Designing a nanobody against a Fusobacterium ASCH domain-containing protein

The target, an ASCH domain-containing protein from Fusobacterium: MENTKVKGLLLSWKPEVSVWDYEKVYSDIQNGKKVKTIGWRTRALQEVKIGMEVFIMKLGEEPKGIIAHGHVVKGPYLENETYYVDIEFDSIQNTNNEKEIISLAELKNKFKSKTWDSQGDAVGSYIDETILPELKEMWDELVKKDK

The starting nanobody, numbered sequentially along its chain: EVQLLESGGGLVQAGDSLRLSCAASGRTFNIVAVGWFRQAPGKEREFVAAIRWSGGTTYYADSVKGRFTISRDNAKNTVYLQMNSLKPEDTAIYYCAARVNRRVNPIKDASLYAYWGQGTQVTVSS

Folding the sequences together gives this model.
């Protein structure tokens, strides 16, 4: 019996615009702690569900690209007309080292059917089930080579 | 649980400088960021600048970037707004606000700031 393929969630962070405790998340993961971010803003993404894989795209100043991976542990939930998800992170990279991230240029070149850079502050989008397995493989290889 | 007290406002001429202070007291260990907002007569309150309590990342509205500098004195639980090259358009009541909410939202979103000072008037004459 063939299972329905699942989507991933892409969320963005512009350090110049949005507050995220990135330094704390990075430090805690390096020290082997389980780390959650509670209340990451999304737009109305009604297909989000617990267990959905999440990638964080850093935008704004260079370098730009995917810097973190985790999964949804709560949400989507609505509070004050804004949707949120809670994320448990399993890996996060140094945003100042282009070798530790999947660059935005690489993403655009390899996966031309998806828009990777969003407009505005926190914009969520789905990662299509036809893209997600290869993206996760790329991420896993990147994290495995991390020194 | 957090109290904020602004000071340093006044009447100055265009081109002058002024430094605002925001003294925080109470449960200050919960603060995520401190921001300055301003409201001119007949206008909506607007974001000016903010600083994260941990790590010290700063944020500025485009209208003040390059002229205003936000900083923090950790020992005094005080945030400063140094305002240089002041213009008549900077005339407003300046409010200090504290955010204790750790959600991932834009720093400019005033609705996420739970604690507000009473405000200090800055008037810039031509």

All structures and binding changes here are computed predictions, not measurements.

Binder N105, in CDR3, makes a backbone hydrogen bond with target V19, packs against R41 and hydrogen-bonds to Y84. Does N105I make a better or a worse predicted binder? A far worse one. The candidate has no reliable pose, so contacts cannot explain why, though a wholly nonpolar side chain may suit this polar spot poorly.

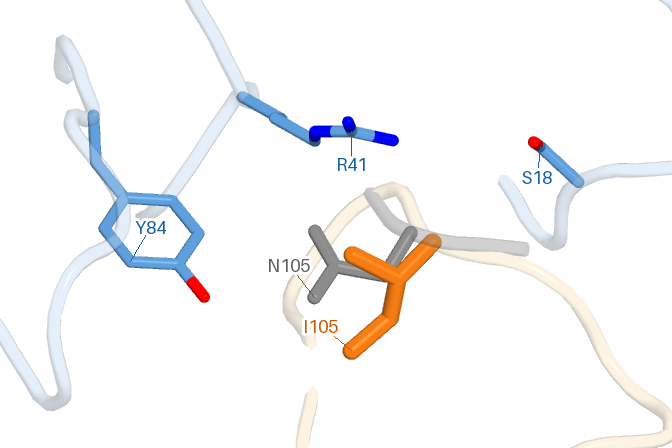
Binder edit N105I near target S18, R41 and Y84, with the old side chain gray, the new one orange and target residues blue. These views use one predicted model apiece and draw its polar contacts as dashes; the discussion ignores those that don't recur across predictions.

Binder Y59, in CDR2, rests against target E16. In CDR3, V104 packs against target W20 and W40 and pairs backbones with G39 and R41, while I107 pairs with V17 and touches V19. Is Y59P+V104I+I107V a predicted upgrade over the running best? No, it is a large downgrade, with no dependable pose. Proline may distort the binder's strand, or isoleucine may crowd the tryptophans.

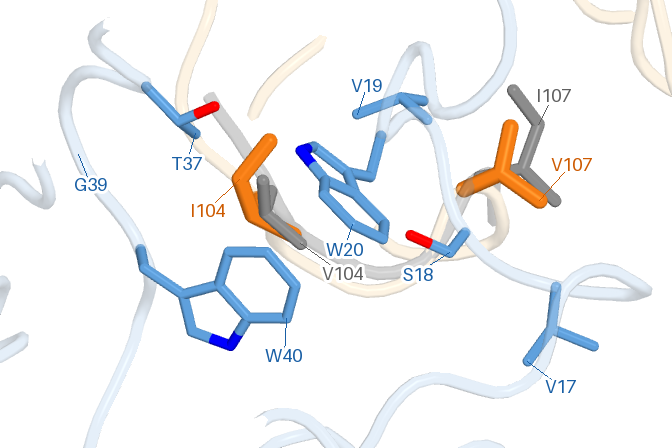
V104I+I107V amid target V17, V19, W20, G39 and W40.

In CDR3, binder R102 forms a salt bridge with target D21, and R103 packs against G39 and Y84, hydrogen-bonds to Y77 and forms a salt bridge with E79. With Y59 beside target E16 also changing, does Y59V+R102K+R103Y weaken predicted binding? Yes, it does. V59 touches target E16 and V17, K102 only grazes I38, and Y103 packs against G39, E79 and Y84, hydrogen-bonding to E79. Binder S54 gains a hydrogen bond to target D21, but both salt bridges and binder N105's backbone bond disappear, plausibly outweighing the gains.

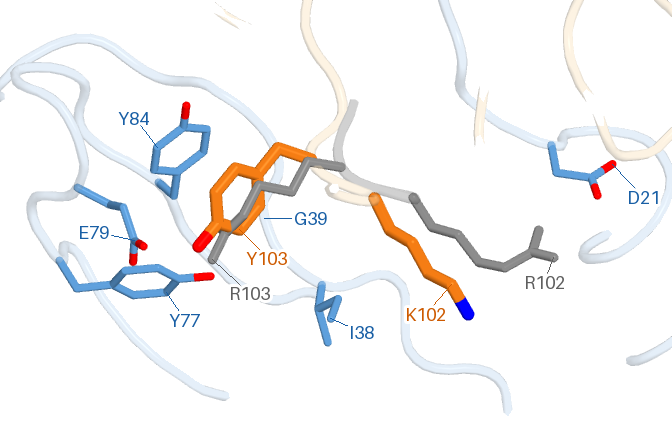
R102K+R103Y with target D21, I38, G39, Y77, E79 and Y84.

Binder I107 lies along the target loop holding V17 and V19. Is the binder predicted to be better or worse with I107K? Far worse, and it cannot be placed with confidence. Lysine may replace isoleucine's compact, nonpolar packing poorly.

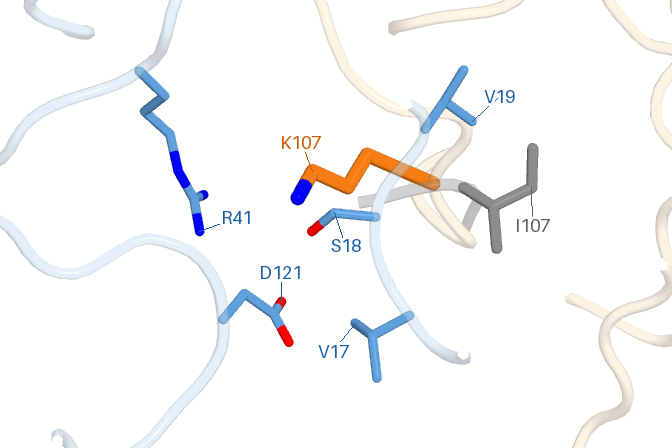
I107K laid onto the earlier design's pose, near target V17, V19, R41 and D121.

Binder R52, in CDR2, hydrogen-bonds to the backbone of target W20 and forms salt bridges with D21 and E23. Is R52L an upgrade in modelled binding? No, it is a downgrade. L52 merely packs against target V19, suggesting that this acidic patch prefers a positive partner.

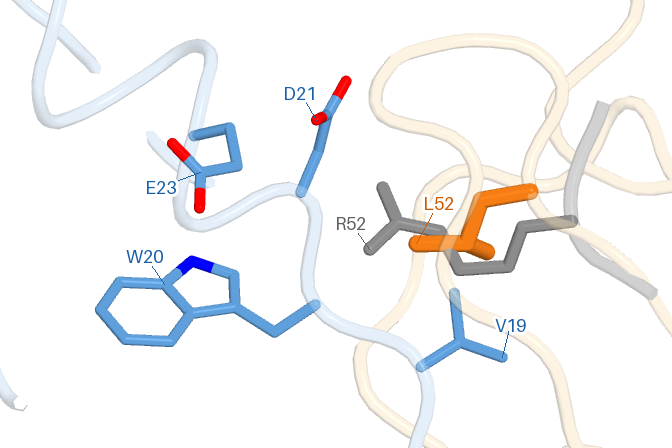
R52L beside target V19, W20, D21 and E23.

In CDR3, binder R99 touches target V19, R102 pairs with D21, and N105 contacts V19, R41 and Y84. Does R99Y+R102K+N105I weaken predicted binding? Yes, greatly, and no reliable pose emerges. N105I did as much alone, so little can be learned about the other edits.

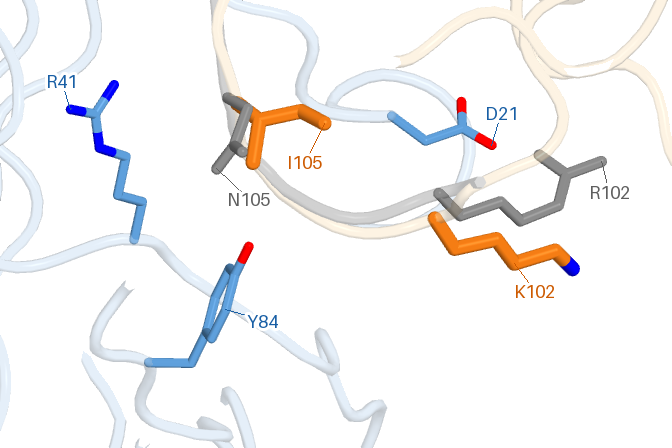
R102K+N105I near target D21, R41 and Y84.

Binder R52 reaches target W20, D21 and E23. Does R52K give a better or a worse predicted binder? Neither; it stays comparable, and the starting design remains the running best. K52 keeps the W20 hydrogen bond and E23 salt bridge but loses D21, while binder Y59 gains a hydrogen bond to the backbone of target P15. A long, positive side chain appears sufficient.

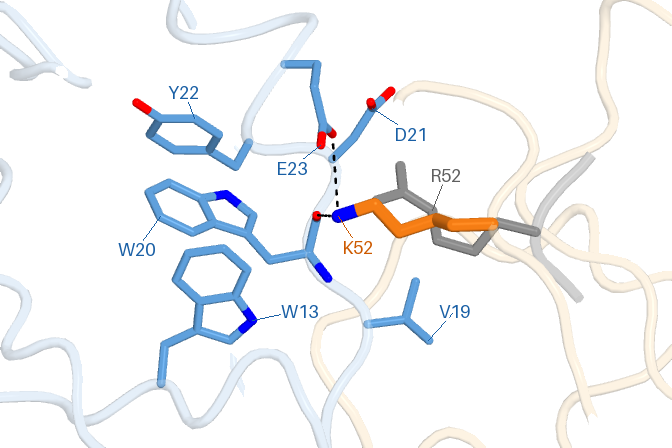
R52K with target V19, W20, D21 and E23.

Binder R52 faces the target's acidic patch, N105 sits by target V19, R41 and Y84, and V100, in CDR3, has no steady contact. Is R52N+V100T+N105V a predicted upgrade? No, it is a steep downgrade without a trustworthy pose. Losing the charge at 52 and the polarity at 105 echoes earlier setbacks, so either could be responsible.

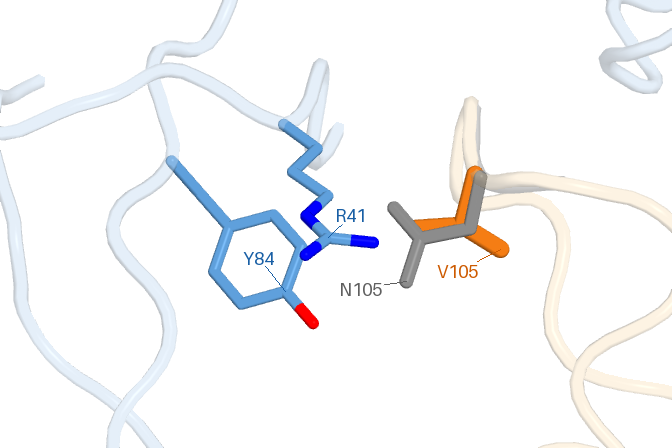
N105V near target R41 and Y84.

Binder L112, in CDR3, has no steady contact with the target. Does L112Q weaken predicted binding? No, it strengthens it, and this candidate becomes the running best. Q112 hydrogen-bonds to Y84 on a target strand, although binder R103 loses its bond to target Y77. The amide probably supplies a polar partner that leucine cannot.

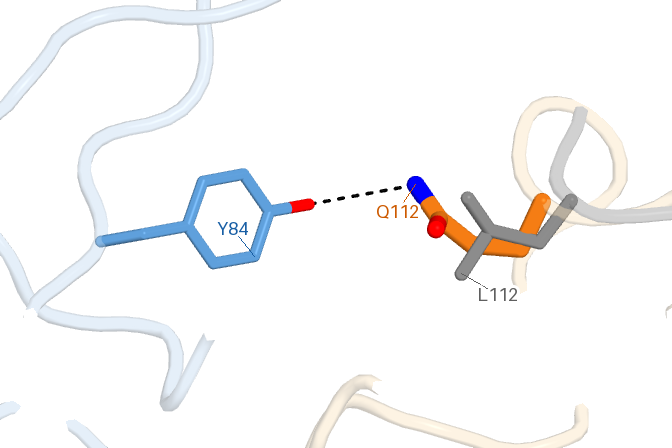
L112Q beside target Y84.

Binder Q112 now hydrogen-bonds to target Y84. Does Q112I make the modelled binder better or worse? Worse. I112 only brushes that tyrosine, and extra packing by binder R52 and N105 does not compensate. With both leucine and isoleucine trailing glutamine, the hydrogen bond is the likely advantage.

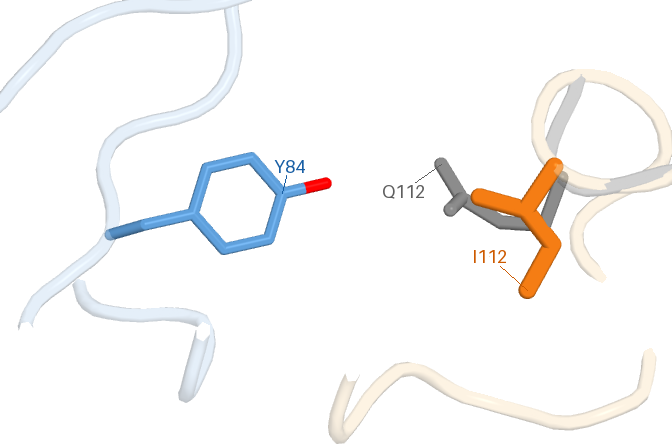
Q112I beside target Y84.

Binder R103 contacts target G39, E79 and Y84, N105 contacts V19, R41 and Y84, and I107 contacts V17 and V19. Is R103K+N105S+I107R a predicted upgrade over the running best? No, it is a downgrade. K103 preserves arginine's contacts, S105 loses the bond to target Y84, and R107 adds hydrogen bonds to the backbone of target P15 and E16 while packing along V17, S18 and V19. These richer contacts do not explain the decline, though a charge at 107 may again be costly.

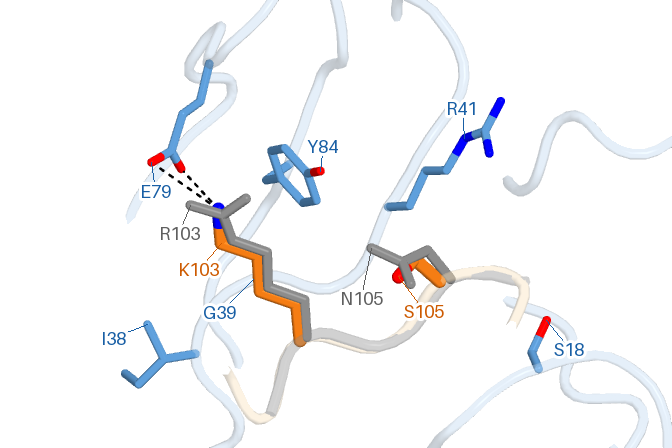
R103K+N105S with target I38, G39, R41, E79 and Y84.

Binder N105 bonds to target V19 and Y84 and leans on R41. Does N105T weaken predicted binding? No, binding looks unaffected, and the edit is not kept. T105 retains the V19 and R41 contacts and packs against Y84 instead of hydrogen-bonding to it. That bond seems dispensable here, and since threonine is branched like isoleucine, its smaller size or its hydroxyl probably makes the difference.

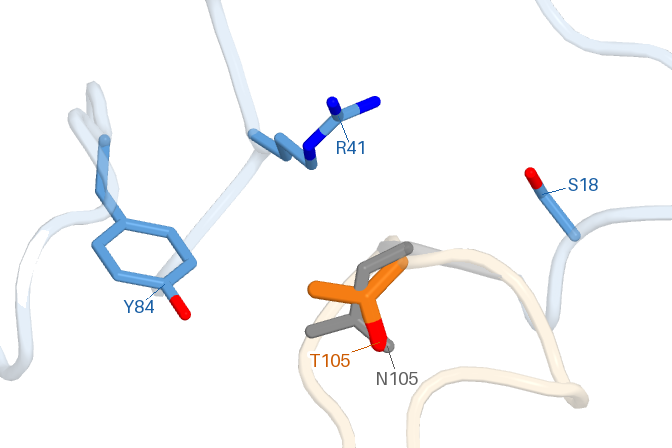
N105T near target S18, R41 and Y84.

Binder Y59 touches target E16, R103 spans target G39, E79 and Y84, and S111, in CDR3, has no steady contact. Does Y59A+R103T+S111T yield a better or a worse predicted binder? A much worse one, with no convincing pose. Shortening the side chains at 59 and 103 may remove too much contact, but neither edit is isolated.

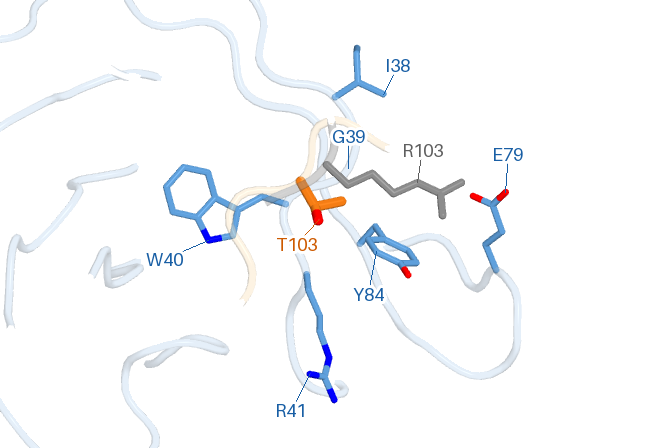
R103T near target I38, G39, E79 and Y84.

Binder I107 pairs backbones with target V17 and packs against V19. Is I107V an upgrade in computed binding? No, it is a sideways move and is set aside. V107 keeps both interactions, so a smaller branched hydrophobe seems adequate. This points toward Y59P or V104I as the trouble in the earlier combination.

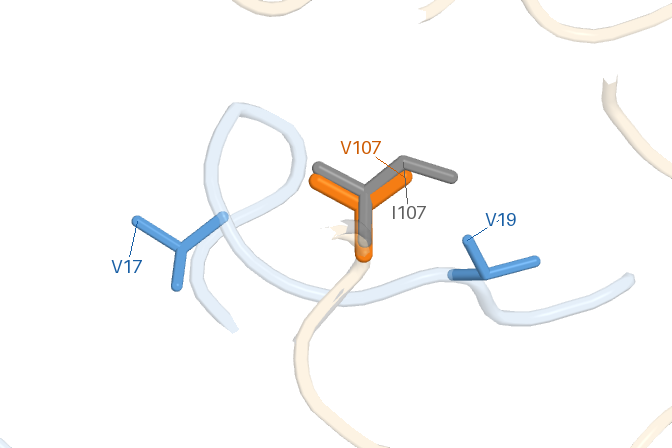
I107V with target V17 and V19.

Binder V100 makes no lasting contact with the target. Does V100T weaken predicted binding? No, binding looks unchanged, and the running best stands. T100 also stays clear of the target, which probably explains the indifference.

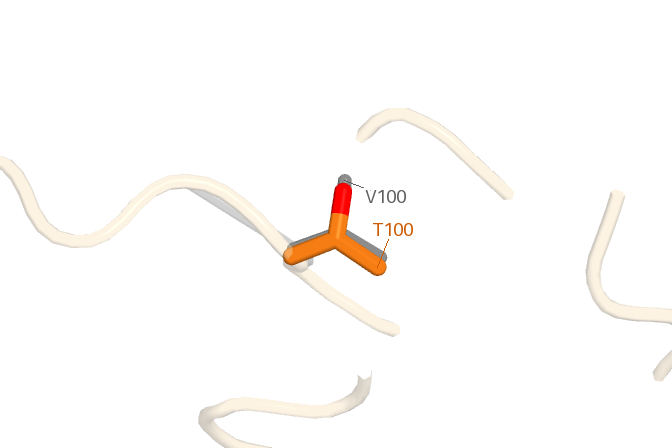
V100T, with no target residue close enough to be drawn.

Binder V32, in CDR1, just grazes target V19, R103 contacts target G39, E79 and Y84, and A110, in CDR3, has no steady contact. Does V32Y+R103Y+A110E make a better or a worse predicted binder? A better one, and all three edits carry forward. Y32 packs against target V19 and D21 and hydrogen-bonds to D21's backbone. Y103 covers target I38, G39, E79 and Y84, trading the E79 salt bridge for a hydrogen bond, while E110 makes no steady contact. The tyrosines plausibly help by combining broad rings with polar tips, but R103Y also appeared in a weaker candidate, so no single edit earns the credit.

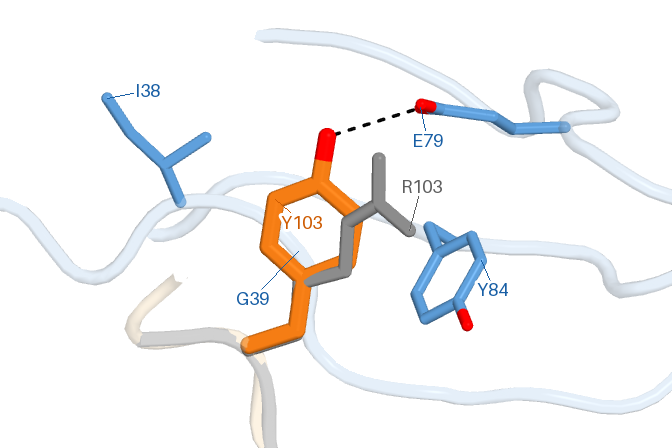
R103Y with target I38, G39, E79 and Y84.

Binder R52 engages target V19, W20, D21 and E23, Y103 covers the target strands around G39 and Y84, and P106, in CDR3, rests against target R41. Is R52E+Y103Q+P106R a predicted upgrade? No, it is a severe downgrade, with no reliable pose. Like charges may repel, with binder E52 near target D21 and E23 and binder R106 near target R41, and the ring at 103 is also gone.

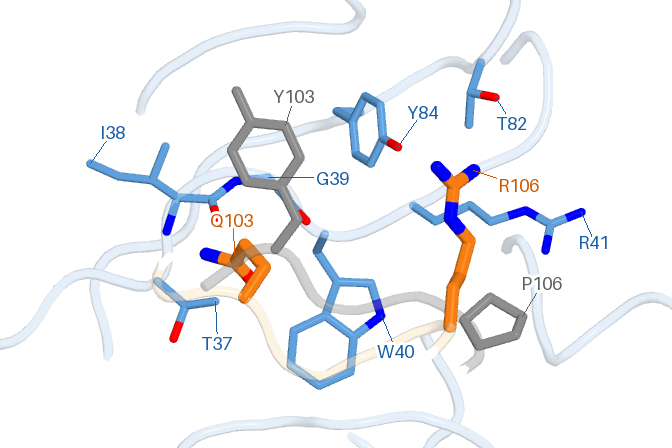
Y103Q+P106R laid onto the earlier design's pose, near target I38, G39, R41 and Y84.

Binder F29, in CDR1, has no steady contact, N105 contacts target V19, R41 and Y84, and P106 touches target R41. Does F29S+N105T+P106L weaken predicted binding? No, it strengthens it, giving a new running best. S29 stays off the target, T105 keeps only its backbone bond with target V19, and L106 packs against target V17 and D121. N105T was neutral alone, so leucine's new packing is a plausible cause, although F29S cannot be excluded.

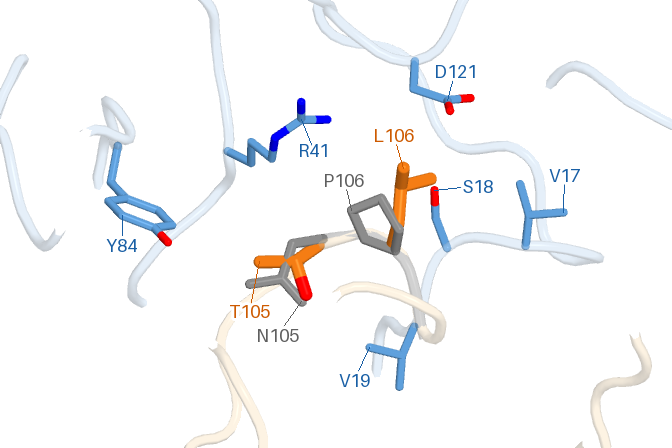
N105T+P106L with target V17, V19, R41, Y84 and D121.

That candidate is the best overall. It carries F29S+V32Y+R103Y+N105T+P106L+A110E+L112Q and is predicted to bind far better than the start, with a confidently modelled interface.

Its sequence: EVQLLESGGGLVQAGDSLRLSCAASGRTSNIYAVGWFRQAPGKEREFVAAIRWSGGTTYYADSVKGRFTISRDNAKNTVYLQMNSLKPEDTAIYYCAARVNRYVTLIKDESQYAYWGQGTQVTVSS

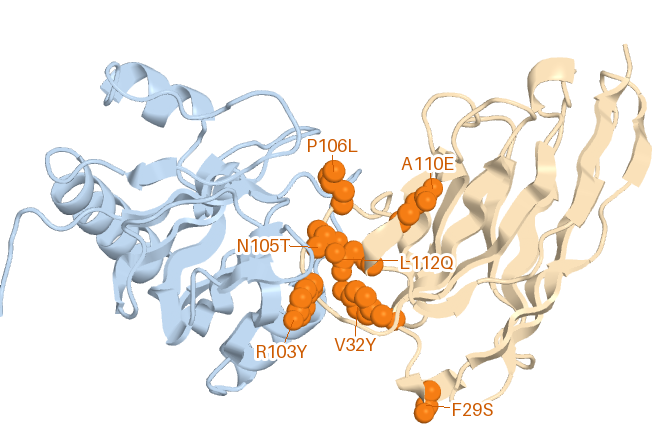
The final complex, with the target pale blue, the binder pale orange and side chains that differ from the start as orange spheres.

The predictions favor a CDR3 that pairs its backbone with the target, through binder 104 to target G39 and R41, 105 to V19, and 107 to V17. In the binder, they favor retaining valine at 104 against the target's tryptophans, a small polar asparagine or threonine at 105, and isoleucine or valine at 107. Around this core, they favor arginine or lysine at 52 toward target D21 and E23, and glutamine at 112 to hydrogen-bond with target Y84. Support comes only from combined edits for tyrosines at binder 32 and 103, leucine at 106, and keeping Y59 against target E16. The predictions discourage nonpolar side chains at binder 105 or 112, charged ones at 107, and loss of the positive charge at 52.